Antibody recognition of a bacterial DUF433 protein

The target is a bacterial DUF433 domain-containing protein, and the sequence used here may be a single domain of it.

Target sequence: MENLLSRITFNKGILCGKPIIRGLRISVAMILELLAKGASIQEILEDYPELEIGDIYAALLYAHHLVANEEIFERSAILQQCLNFTTRT

The site spans loops and helices, mixing exposed hydrophobic side chains with acidic and basic patches. The binder is an antibody Fv with a heavy and a light chain.

Starting design: VH: EVQLVESGGGLVQPGGSLRLSCATSGYIDSKYDMHWMRQAPGKGLEWVAGIFTREGIISYADSVKGRFTISVDKSKNTLYLQMNSLRAEDTAVYYCARFPSIAYRRSKESNDVWGQGTLVTVSS VL: DIQMTQSPSSLSASVGDRVTITCRASQDILKELNWYQQKPGKAPKLLIYYASFLQSGVPSRFSGSGSGTDYTLTISSLQPEDFATYYCQQSLGDPLTFGAGTKVEIK

Here is the predicted structure of the unmutated complex.
Amino acid sequence: MENLLSRITFNKGILCGKPIIRGLRISVAMILELLAKGASIQEILEDYPELEIGDIYAALLYAHHLVANEEIFERSAILQQCLNFTTRT
Amino acid sequence: EVQLVESGGGLVQPGGSLRLSCATSGYIDSKYDMHWMRQAPGKGLEWVAGIFTREGIISYADSVKGRFTISVDKSKNTLYLQMNSLRAEDTAVYYCARFPSIAYRRSKESNDVWGQGTLVTVSS
Amino acid sequence: DIQMTQSPSSLSASVGDRVTITCRASQDILKELNWYQQKPGKAPKLLIYYASFLQSGVPSRFSGSGSGTDYTLTISSLQPEDFATYYCQQSLGDPLTFGAGTKVEIK
């Protein structure tokens, strides 16, 4: 197990148990989206002072594990109502 | 400047229903989270419900879960709160609020925007 | 739920005074704490986010500090427009929760 993956935590009381960074209300998905839209690591760390460089790499490693081997467990069913929201248009 | 206007408040008996509306002059999209807050007369603020739009999550205060439903009509830029099974303790001024999502922290458009509130009175 | 205990419930102060308001969370909230100002008949206004960051347009006499469970809002030199009720609010856990408020009154 990589030390980096220990930075990825889950809490049913935070963002419906989505993967988050070290108990913070900052999701792995948010970090990945910022990177995908072209934010540099430095820009992210400046905008989010609660984050550390290892958190960025942890988010990437977590995403790699999901894509490469699918061994990461899913969240419990008690969070279902949170995760299925869509806005009406 | 973005403005939020609540409507739909009024007097209702216990067990009744009301639907609150919050019309916004700005867009409701993934850059913003939408909330209902309330304040009972002479009391402090209470968070009621929120749509965390980027995460696709809806959450409710325990005191209203199962009775209230938050929703958005993006085509009308309107936030709603359907309130069923109303109780005397639901009496409050209800505010809608638009907050930048955490992914948009520190943008120059990061100000919270609140409506001026609509009064809901639940009394027999 | 994360409970927020705010003190004092009210205080009296004069223009120019240094005012300190405290807020305690029932568990570590990792600095995920906001401060709001509310004047009578008005909606609240965000002053401070992430414990210590000043919202755009908020005067520098407002400051926030704290970590873990204990947080403080300070007004370094109270101005006439600062007489209001102040609320802390934790933004870590669902449901989001507010302190009971601190009313700052003219002495």

All structures and effects on binding are a model's predictions, presumably reasonable but not measured. Numbering runs sequentially along each chain, without an antibody scheme. Binder residues are marked heavy or light, and unmarked residues belong to the target.

At the start, heavy CDR2 reaches Leu15, Lys18, Glu33 and Phe85, while heavy CDR3 covers Met30 and the stretch from Asp47 to Glu50. Light CDR3 lies against the loops bearing Gly13 and Arg25. Each trial modifies the current lead, the best design so far, and is compared with it.

1. The edit is heavy Arg106 to Tyr, at a CDR3 position resting against Asp47. It is predicted to be neutral, and the starting design remains the current lead. The tyrosine lies along Tyr48, Pro49 and Glu50 and hydrogen-bonds to Glu50. Losses elsewhere, including the backbone hydrogen bond from heavy Ile102 to Tyr48, may offset these gains.

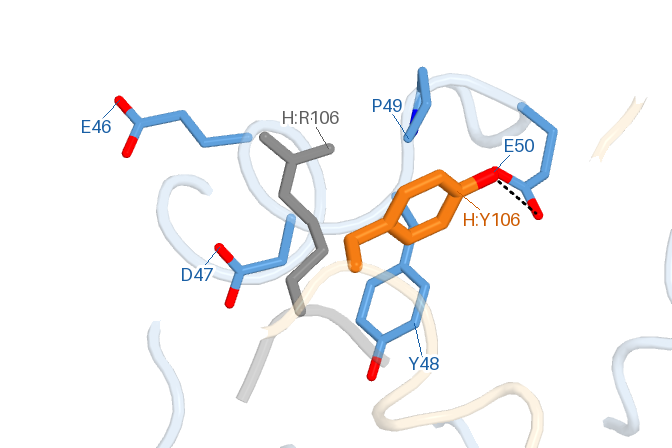
Heavy Arg106 to Tyr beside Asp47, Tyr48, Pro49 and Glu50, with the old side chain gray, the new one orange and target residues blue. Dashes in these pictures mark polar contacts in a single prediction; only those that persist from model to model count as bonds in the text.

2. Light Asp94 to Lys reverses the charge of a CDR3 residue that forms a salt bridge with Arg25 and hydrogen-bonds to the backbones of Gly13 and Leu15. Predicted binding is greatly reduced, and the edit is dropped. The variant cannot be placed reliably on the target, plausibly because attraction to Arg25 has become repulsion.

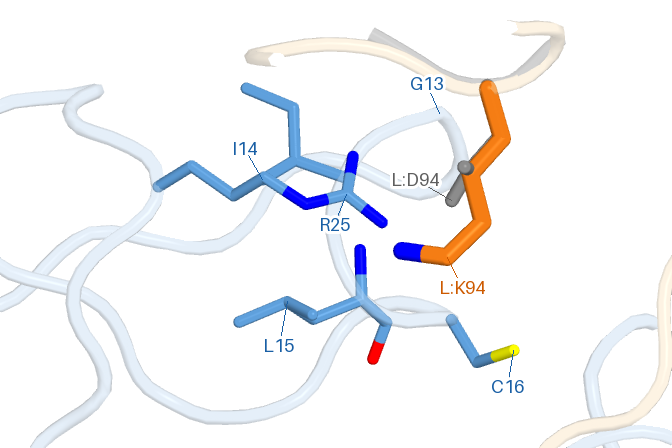
Light Asp94 to Lys, overlaid on the earlier design's pose, near Gly13, Leu15 and Arg25.

3. Heavy Glu55 to Trp is paired with light Phe53 to Trp. The glutamate touches Leu15 and has a backbone hydrogen bond with Lys18, while the phenylalanine sits against Pro49. The pair ranks far lower and is discarded. No dependable binding geometry emerges. Either indole may be too bulky for its place, but their effects cannot be separated.

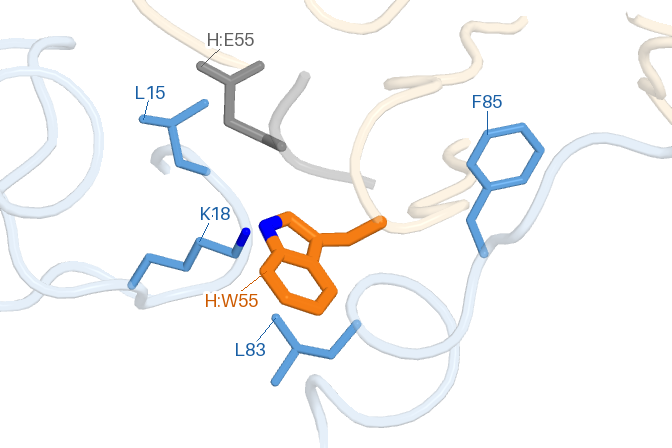
Heavy Glu55 to Trp, overlaid on the earlier design's pose, with Leu15, Lys18, Leu83 and Phe85.

4. Light Ser91 to Asp and light Leu92 to Phe alter neighbors in CDR3. The serine only grazes Arg25, whereas the leucine contacts Ile14 and Leu24 and has a backbone hydrogen bond with Arg25. The combination is predicted to be strongly deleterious and is not kept. Its placement is uncertain, so crowding by the ring or a poorly accommodated carboxylate can only be conjectured.

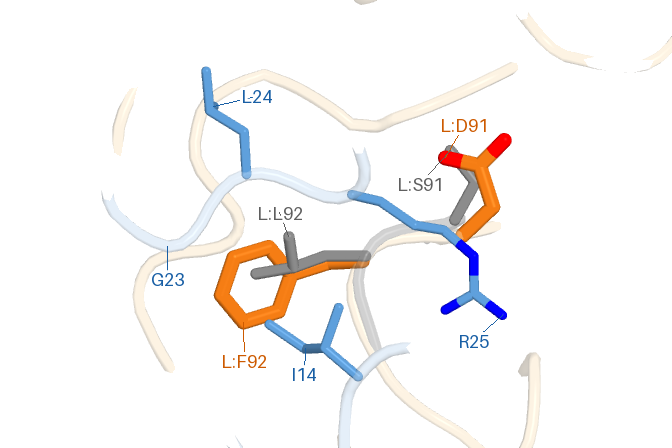
Light Ser91 to Asp and light Leu92 to Phe, with Ile14, Leu24 and Arg25.

5. This trial combines heavy Arg54 to Tyr with heavy Tyr104 to Thr. The CDR2 arginine pairs with Glu33 but lies near the positive Lys37, and the CDR3 tyrosine just brushes Lys37 and Tyr48. The variant ranks higher and becomes the current lead. Heavy Tyr54 hydrogen-bonds to Glu33 and also covers Met30. Heavy Thr104 makes little contact, and heavy Ala103 loses its backbone hydrogen bond to Tyr48. The gain may come from engaging Glu33 without repelling Lys37, although neither edit is tested alone.

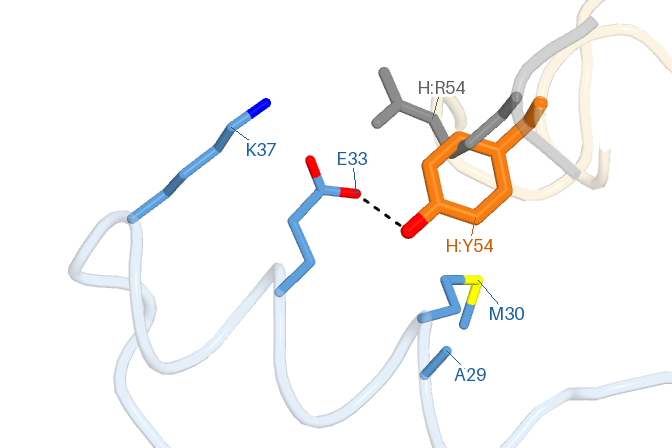
Heavy Arg54 to Tyr, with Met30, Glu33 and Lys37.

6. Light Leu30 to Trp accompanies light Gly93 to Ser. The CDR1 leucine rests on Gly23 and Leu24, and the CDR3 glycine lightly touches Gly13, Ile14 and Arg25. Predicted binding is reduced, so both edits are dropped. The tryptophan reaches Arg22 and Leu24, and the serine hydrogen-bonds to the Gly13 backbone. These reasonable-looking contacts do not explain the decline.

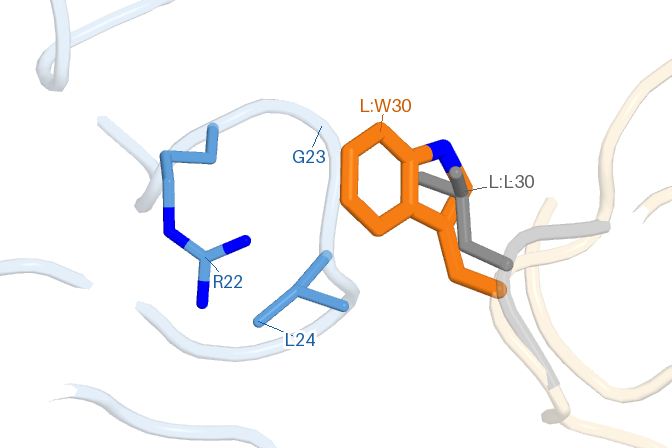
Light Leu30 to Trp beside Arg22, Gly23 and Leu24.

7. Heavy Ile102 to Ser replaces a CDR3 side chain lying against Met30 and Tyr48. The edit is predicted to be deleterious, and the isoleucine stays. Serine preserves the backbone hydrogen bond to Tyr48 but gives up the packing, which suggests that nonpolar bulk matters here in its own right.

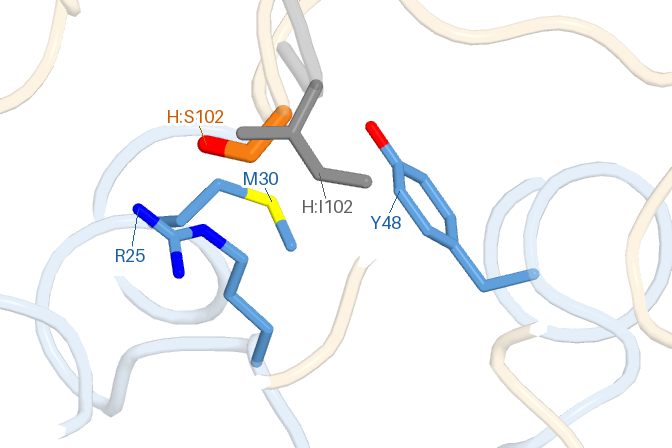
Heavy Ile102 to Ser, with Arg25, Met30 and Tyr48.

8. Heavy Arg106 to Tyr recurs, now alongside the edits of trial 5, with the arginine again touching Asp47. Predicted binding is essentially unchanged, as is the current lead. The ring once more meets Tyr48, Pro49 and Glu50, hydrogen-bonding to the last, while heavy Arg105 loses its packing against Tyr48. The edit appears to exchange contacts of similar worth.

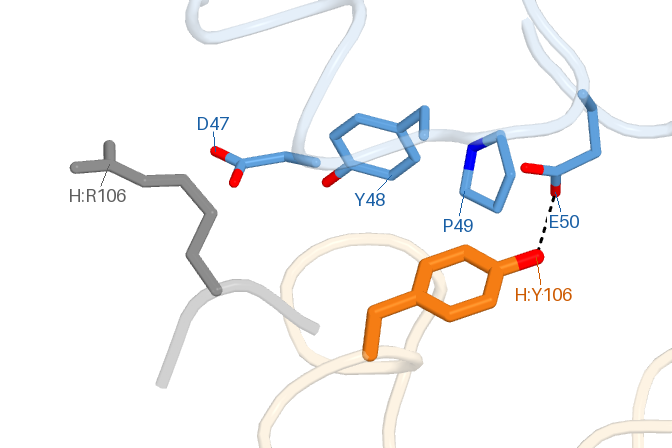
Heavy Arg106 to Tyr near Asp47, Tyr48, Pro49 and Glu50, with the old binder overlaid on the new pose.

9. The edits are heavy Thr53 to Arg and light Asp94 to Gly. The CDR2 threonine contacts Phe85, and the aspartate holds Arg25 and the Gly13 backbone. This variant ranks far lower and is set aside. The arginine finds no stable partner, and the glycine keeps neither the salt bridge nor the hydrogen bond. Heavy Ile51 and heavy Ile58 also lose their packing on Phe85. Damage in either region could account for the result, despite a new salt bridge from heavy Arg106 to Glu43.

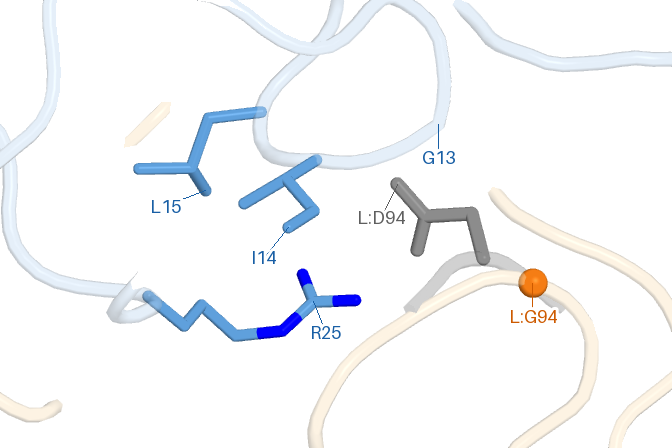
Light Asp94 to Gly, with Gly13, Ile14, Leu15 and Arg25.

10. Light Leu92 to Phe is combined with light Asp94 to Leu, changing the contact with Ile14 and Leu24 and the acidic partner of Arg25. Predicted binding is sharply reduced, and neither edit is retained. The complex has no trustworthy pose. Leucine cannot form the salt bridge, a loss shared with the lysine and glycine tried here, though the phenylalanine may also contribute.

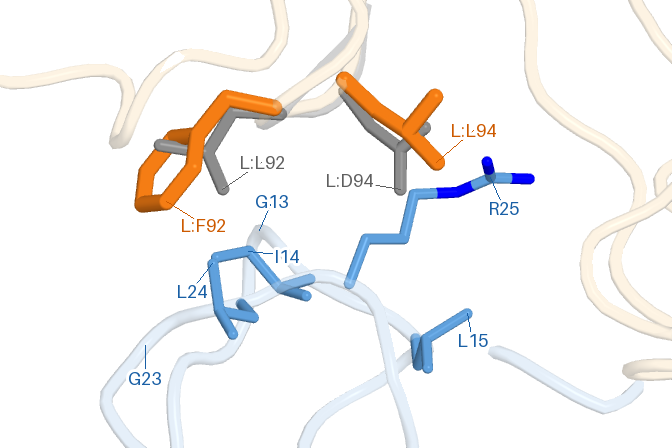
Light Leu92 to Phe and light Asp94 to Leu, with Gly13, Ile14, Leu24 and Arg25.

11. Heavy Ser107 to Lys and heavy Lys108 to Val change CDR3 residues that have no persistent contact with the target. Together they are predicted to be beneficial, and both enter the current lead. Heavy Lys107 forms a salt bridge with Asp47, heavy Val108 stays out of steady contact, and heavy Ala103 regains its hydrogen bond to Tyr48. Moving the positive charge within reach of an acid is the likely reason, although the valine could help shape the loop.

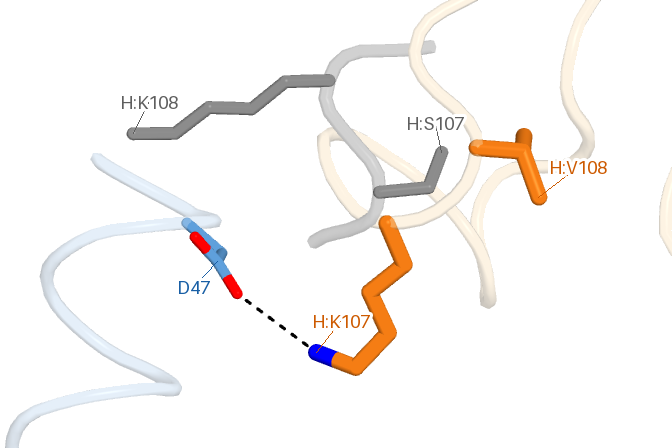
Heavy Ser107 to Lys and heavy Lys108 to Val, with Asp47.

12. Light Glu32 to Tyr replaces a CDR1 acid that hydrogen-bonds to the Arg25 backbone but sits close to the negative Glu50. Predicted binding is improved, and the edit is carried forward. Tyrosine keeps the bond to Arg25, hydrogen-bonds to Glu50, and lays its ring against Leu24, Arg25 and Glu50. This single edit probably works by turning a charge repulsion into a polar attraction while burying more surface.

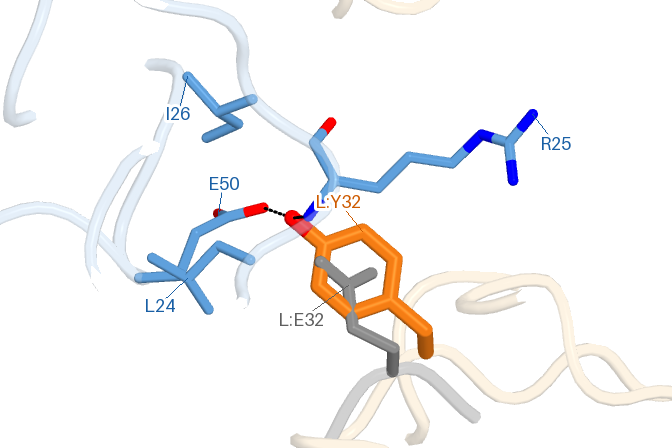
Light Glu32 to Tyr among Leu24, Arg25, Ile26 and Glu50.

13. Heavy Ile51 to Val shortens a CDR2 side chain in contact with Phe85. The variant ranks about level with the current lead and does not replace it. Valine still reaches Phe85, although heavy Thr53 no longer does, so a slightly smaller aliphatic group seems sufficient.

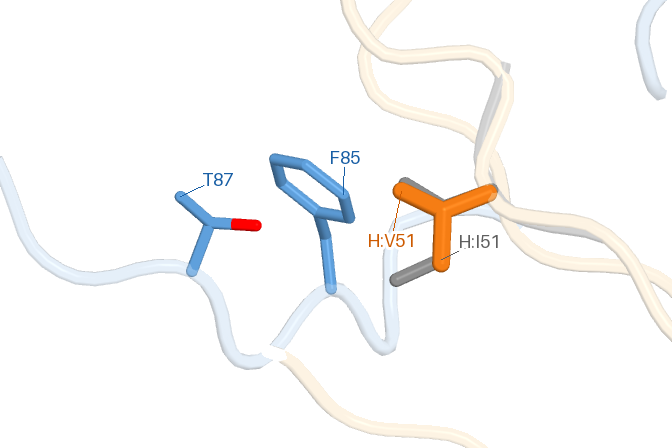
Heavy Ile51 to Val near Phe85 and Thr87.

14. Heavy Lys107 to Arg comes with light Tyr32 to Glu. The lysine pairs with Asp47, and the tyrosine spans Leu24, Arg25 and Glu50. The result ranks lower and is discarded. The arginine misses Asp47 and only skims Ala39, while the restored glutamate again faces Glu50. In view of trial 12 the reversion probably contributes, and the arginine's own cost is unknown.

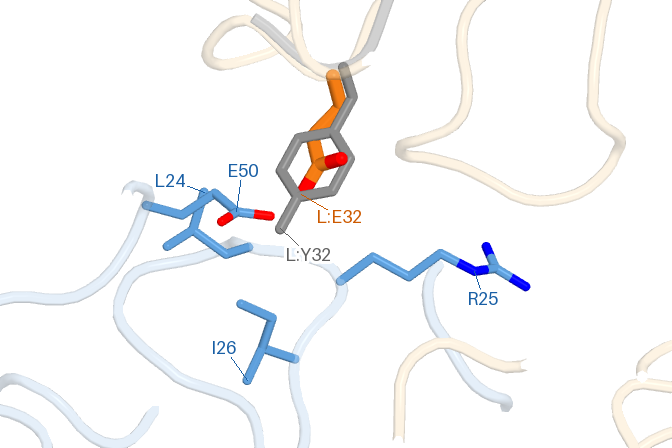
Light Tyr32 to Glu, with Leu24, Arg25 and Glu50.

15. Heavy Lys107 to Ser and light Leu30 to Ile alter the partners of Asp47 and Leu24, respectively. They are predicted to be strongly deleterious, and the current lead stands. Serine loses the salt bridge, isoleucine scarcely reaches Gly23 and Leu24, and light Tyr50 parts from Pro49. The lost charge pair and looser packing may both count.

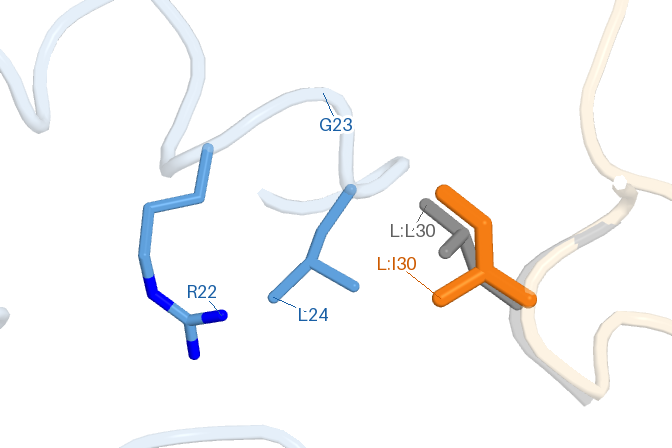
Light Leu30 to Ile beside Arg22, Gly23 and Leu24.

16. Heavy Ala103 to Pro changes a CDR3 residue that touches Met30 and has a backbone hydrogen bond with Tyr48. Predicted binding is reduced, so alanine is retained. Proline makes no lasting contact, heavy Ile102 loses its hydrogen bond to Tyr48 despite gaining some packing, and heavy Arg105 loses its salt bridge with Glu50. Proline lacks an amide hydrogen and restricts the backbone, which probably disturbs this whole segment.

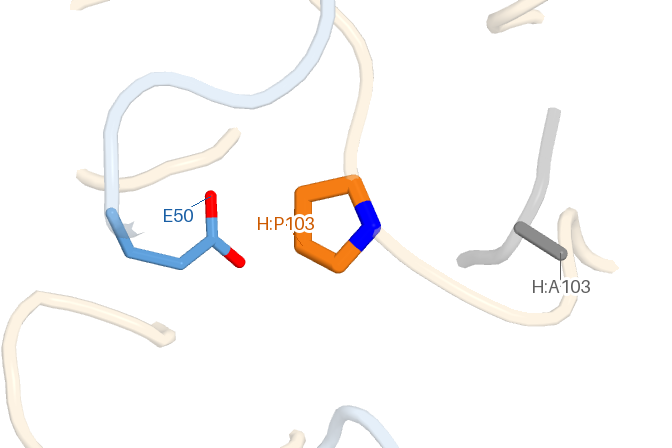
Heavy Ala103 to Pro and Glu50, with the old binder overlaid on the new pose.

17. Light Ser91 to Asn and light Leu96 to Trp enlarge CDR3 residues at the fringe of Arg25. The pair is predicted to be neutral and is not adopted. Tryptophan now lies against Arg25, while asparagine remains marginal. There seems to be room for these side chains but little to gain from them.

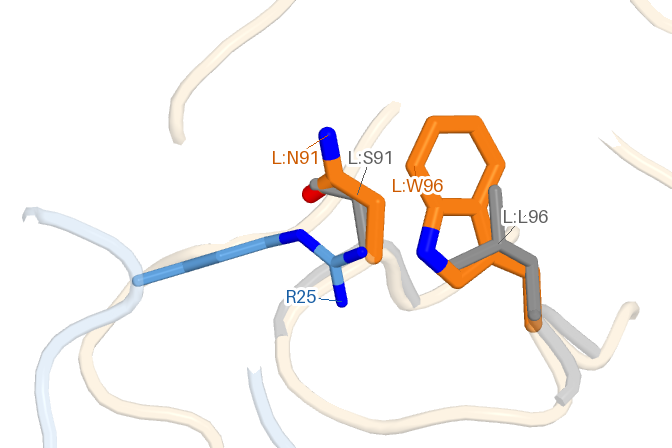
Light Ser91 to Asn and light Leu96 to Trp, with Arg25.

18. Heavy Tyr54 to Arg is joined by heavy Arg106 to Ser. The tyrosine engages Met30 and Glu33, whereas heavy Arg106 now only brushes Glu46 and Asp47. The variant ranks lower and is dropped. Serine hydrogen-bonds to Asp47, and heavy Arg54 recovers the salt bridge with Glu33 but leaves Met30 and again approaches Lys37. This agrees with trial 5 in suggesting a preference for tyrosine, though again the edit is not isolated.

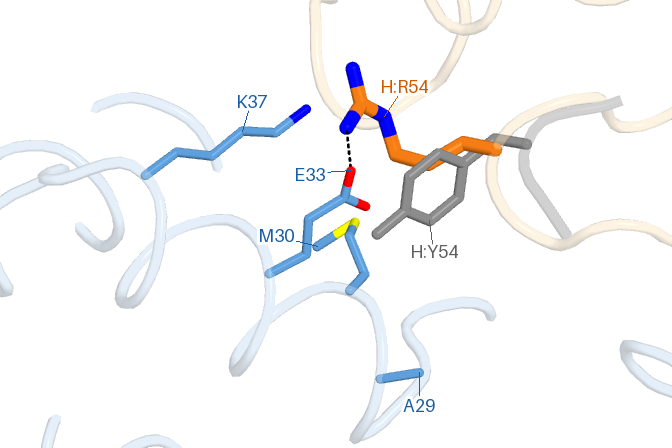
Heavy Tyr54 to Arg, with Met30, Glu33 and Lys37.

The best design overall is the one reached in trial 12. It carries heavy Arg54 to Tyr, heavy Tyr104 to Thr, heavy Ser107 to Lys, heavy Lys108 to Val and light Glu32 to Tyr. It ranks far higher than the start, and its interface is predicted with confidence.

Final design: VH: EVQLVESGGGLVQPGGSLRLSCATSGYIDSKYDMHWMRQAPGKGLEWVAGIFTYEGIISYADSVKGRFTISVDKSKNTLYLQMNSLRAEDTAVYYCARFPSIATRRKVESNDVWGQGTLVTVSS VL: DIQMTQSPSSLSASVGDRVTITCRASQDILKYLNWYQQKPGKAPKLLIYYASFLQSGVPSRFSGSGSGTDYTLTISSLQPEDFATYYCQQSLGDPLTFGAGTKVEIK

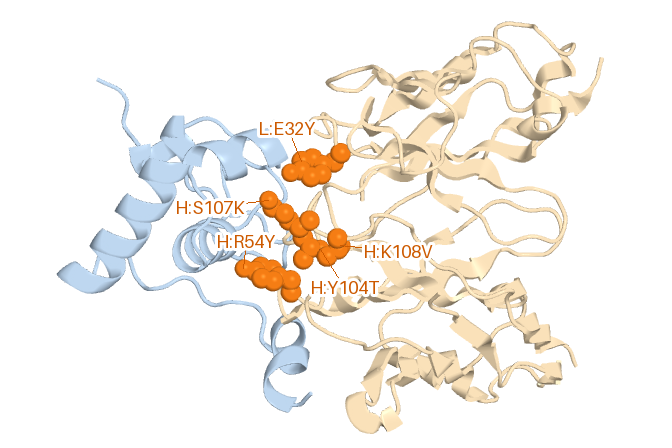
The whole final complex, with the target pale blue, the binder pale orange and side chains that differ from the start as orange spheres.

Against this target, the predictions favor charges with a clear partner and no like-charged neighbor: aspartate at light 94 for Arg25, and lysine at heavy 107 for Asp47. Where a charge would meet its own kind, they favor tyrosine, which can both pack and hydrogen-bond. The evidence is direct at light 32, facing Glu50, and comes from paired edits at heavy 54, facing Met30 and Glu33.

The predictions also favor keeping modest nonpolar side chains: heavy Ile102 and heavy Ala103 on Met30 with their backbone bonds to Tyr48, isoleucine or valine at heavy 51 on Phe85, and probably leucines at light 30 and light 92 around Leu24. They argue against replacing light Asp94, putting a small polar residue at heavy 102 or placing proline at heavy 103. Extra aromatic bulk is no general remedy, since it brings no predicted gain at heavy 106 or light 96, and at heavy 55, light 30, light 53 and light 92 it appears only in paired edits that rank lower.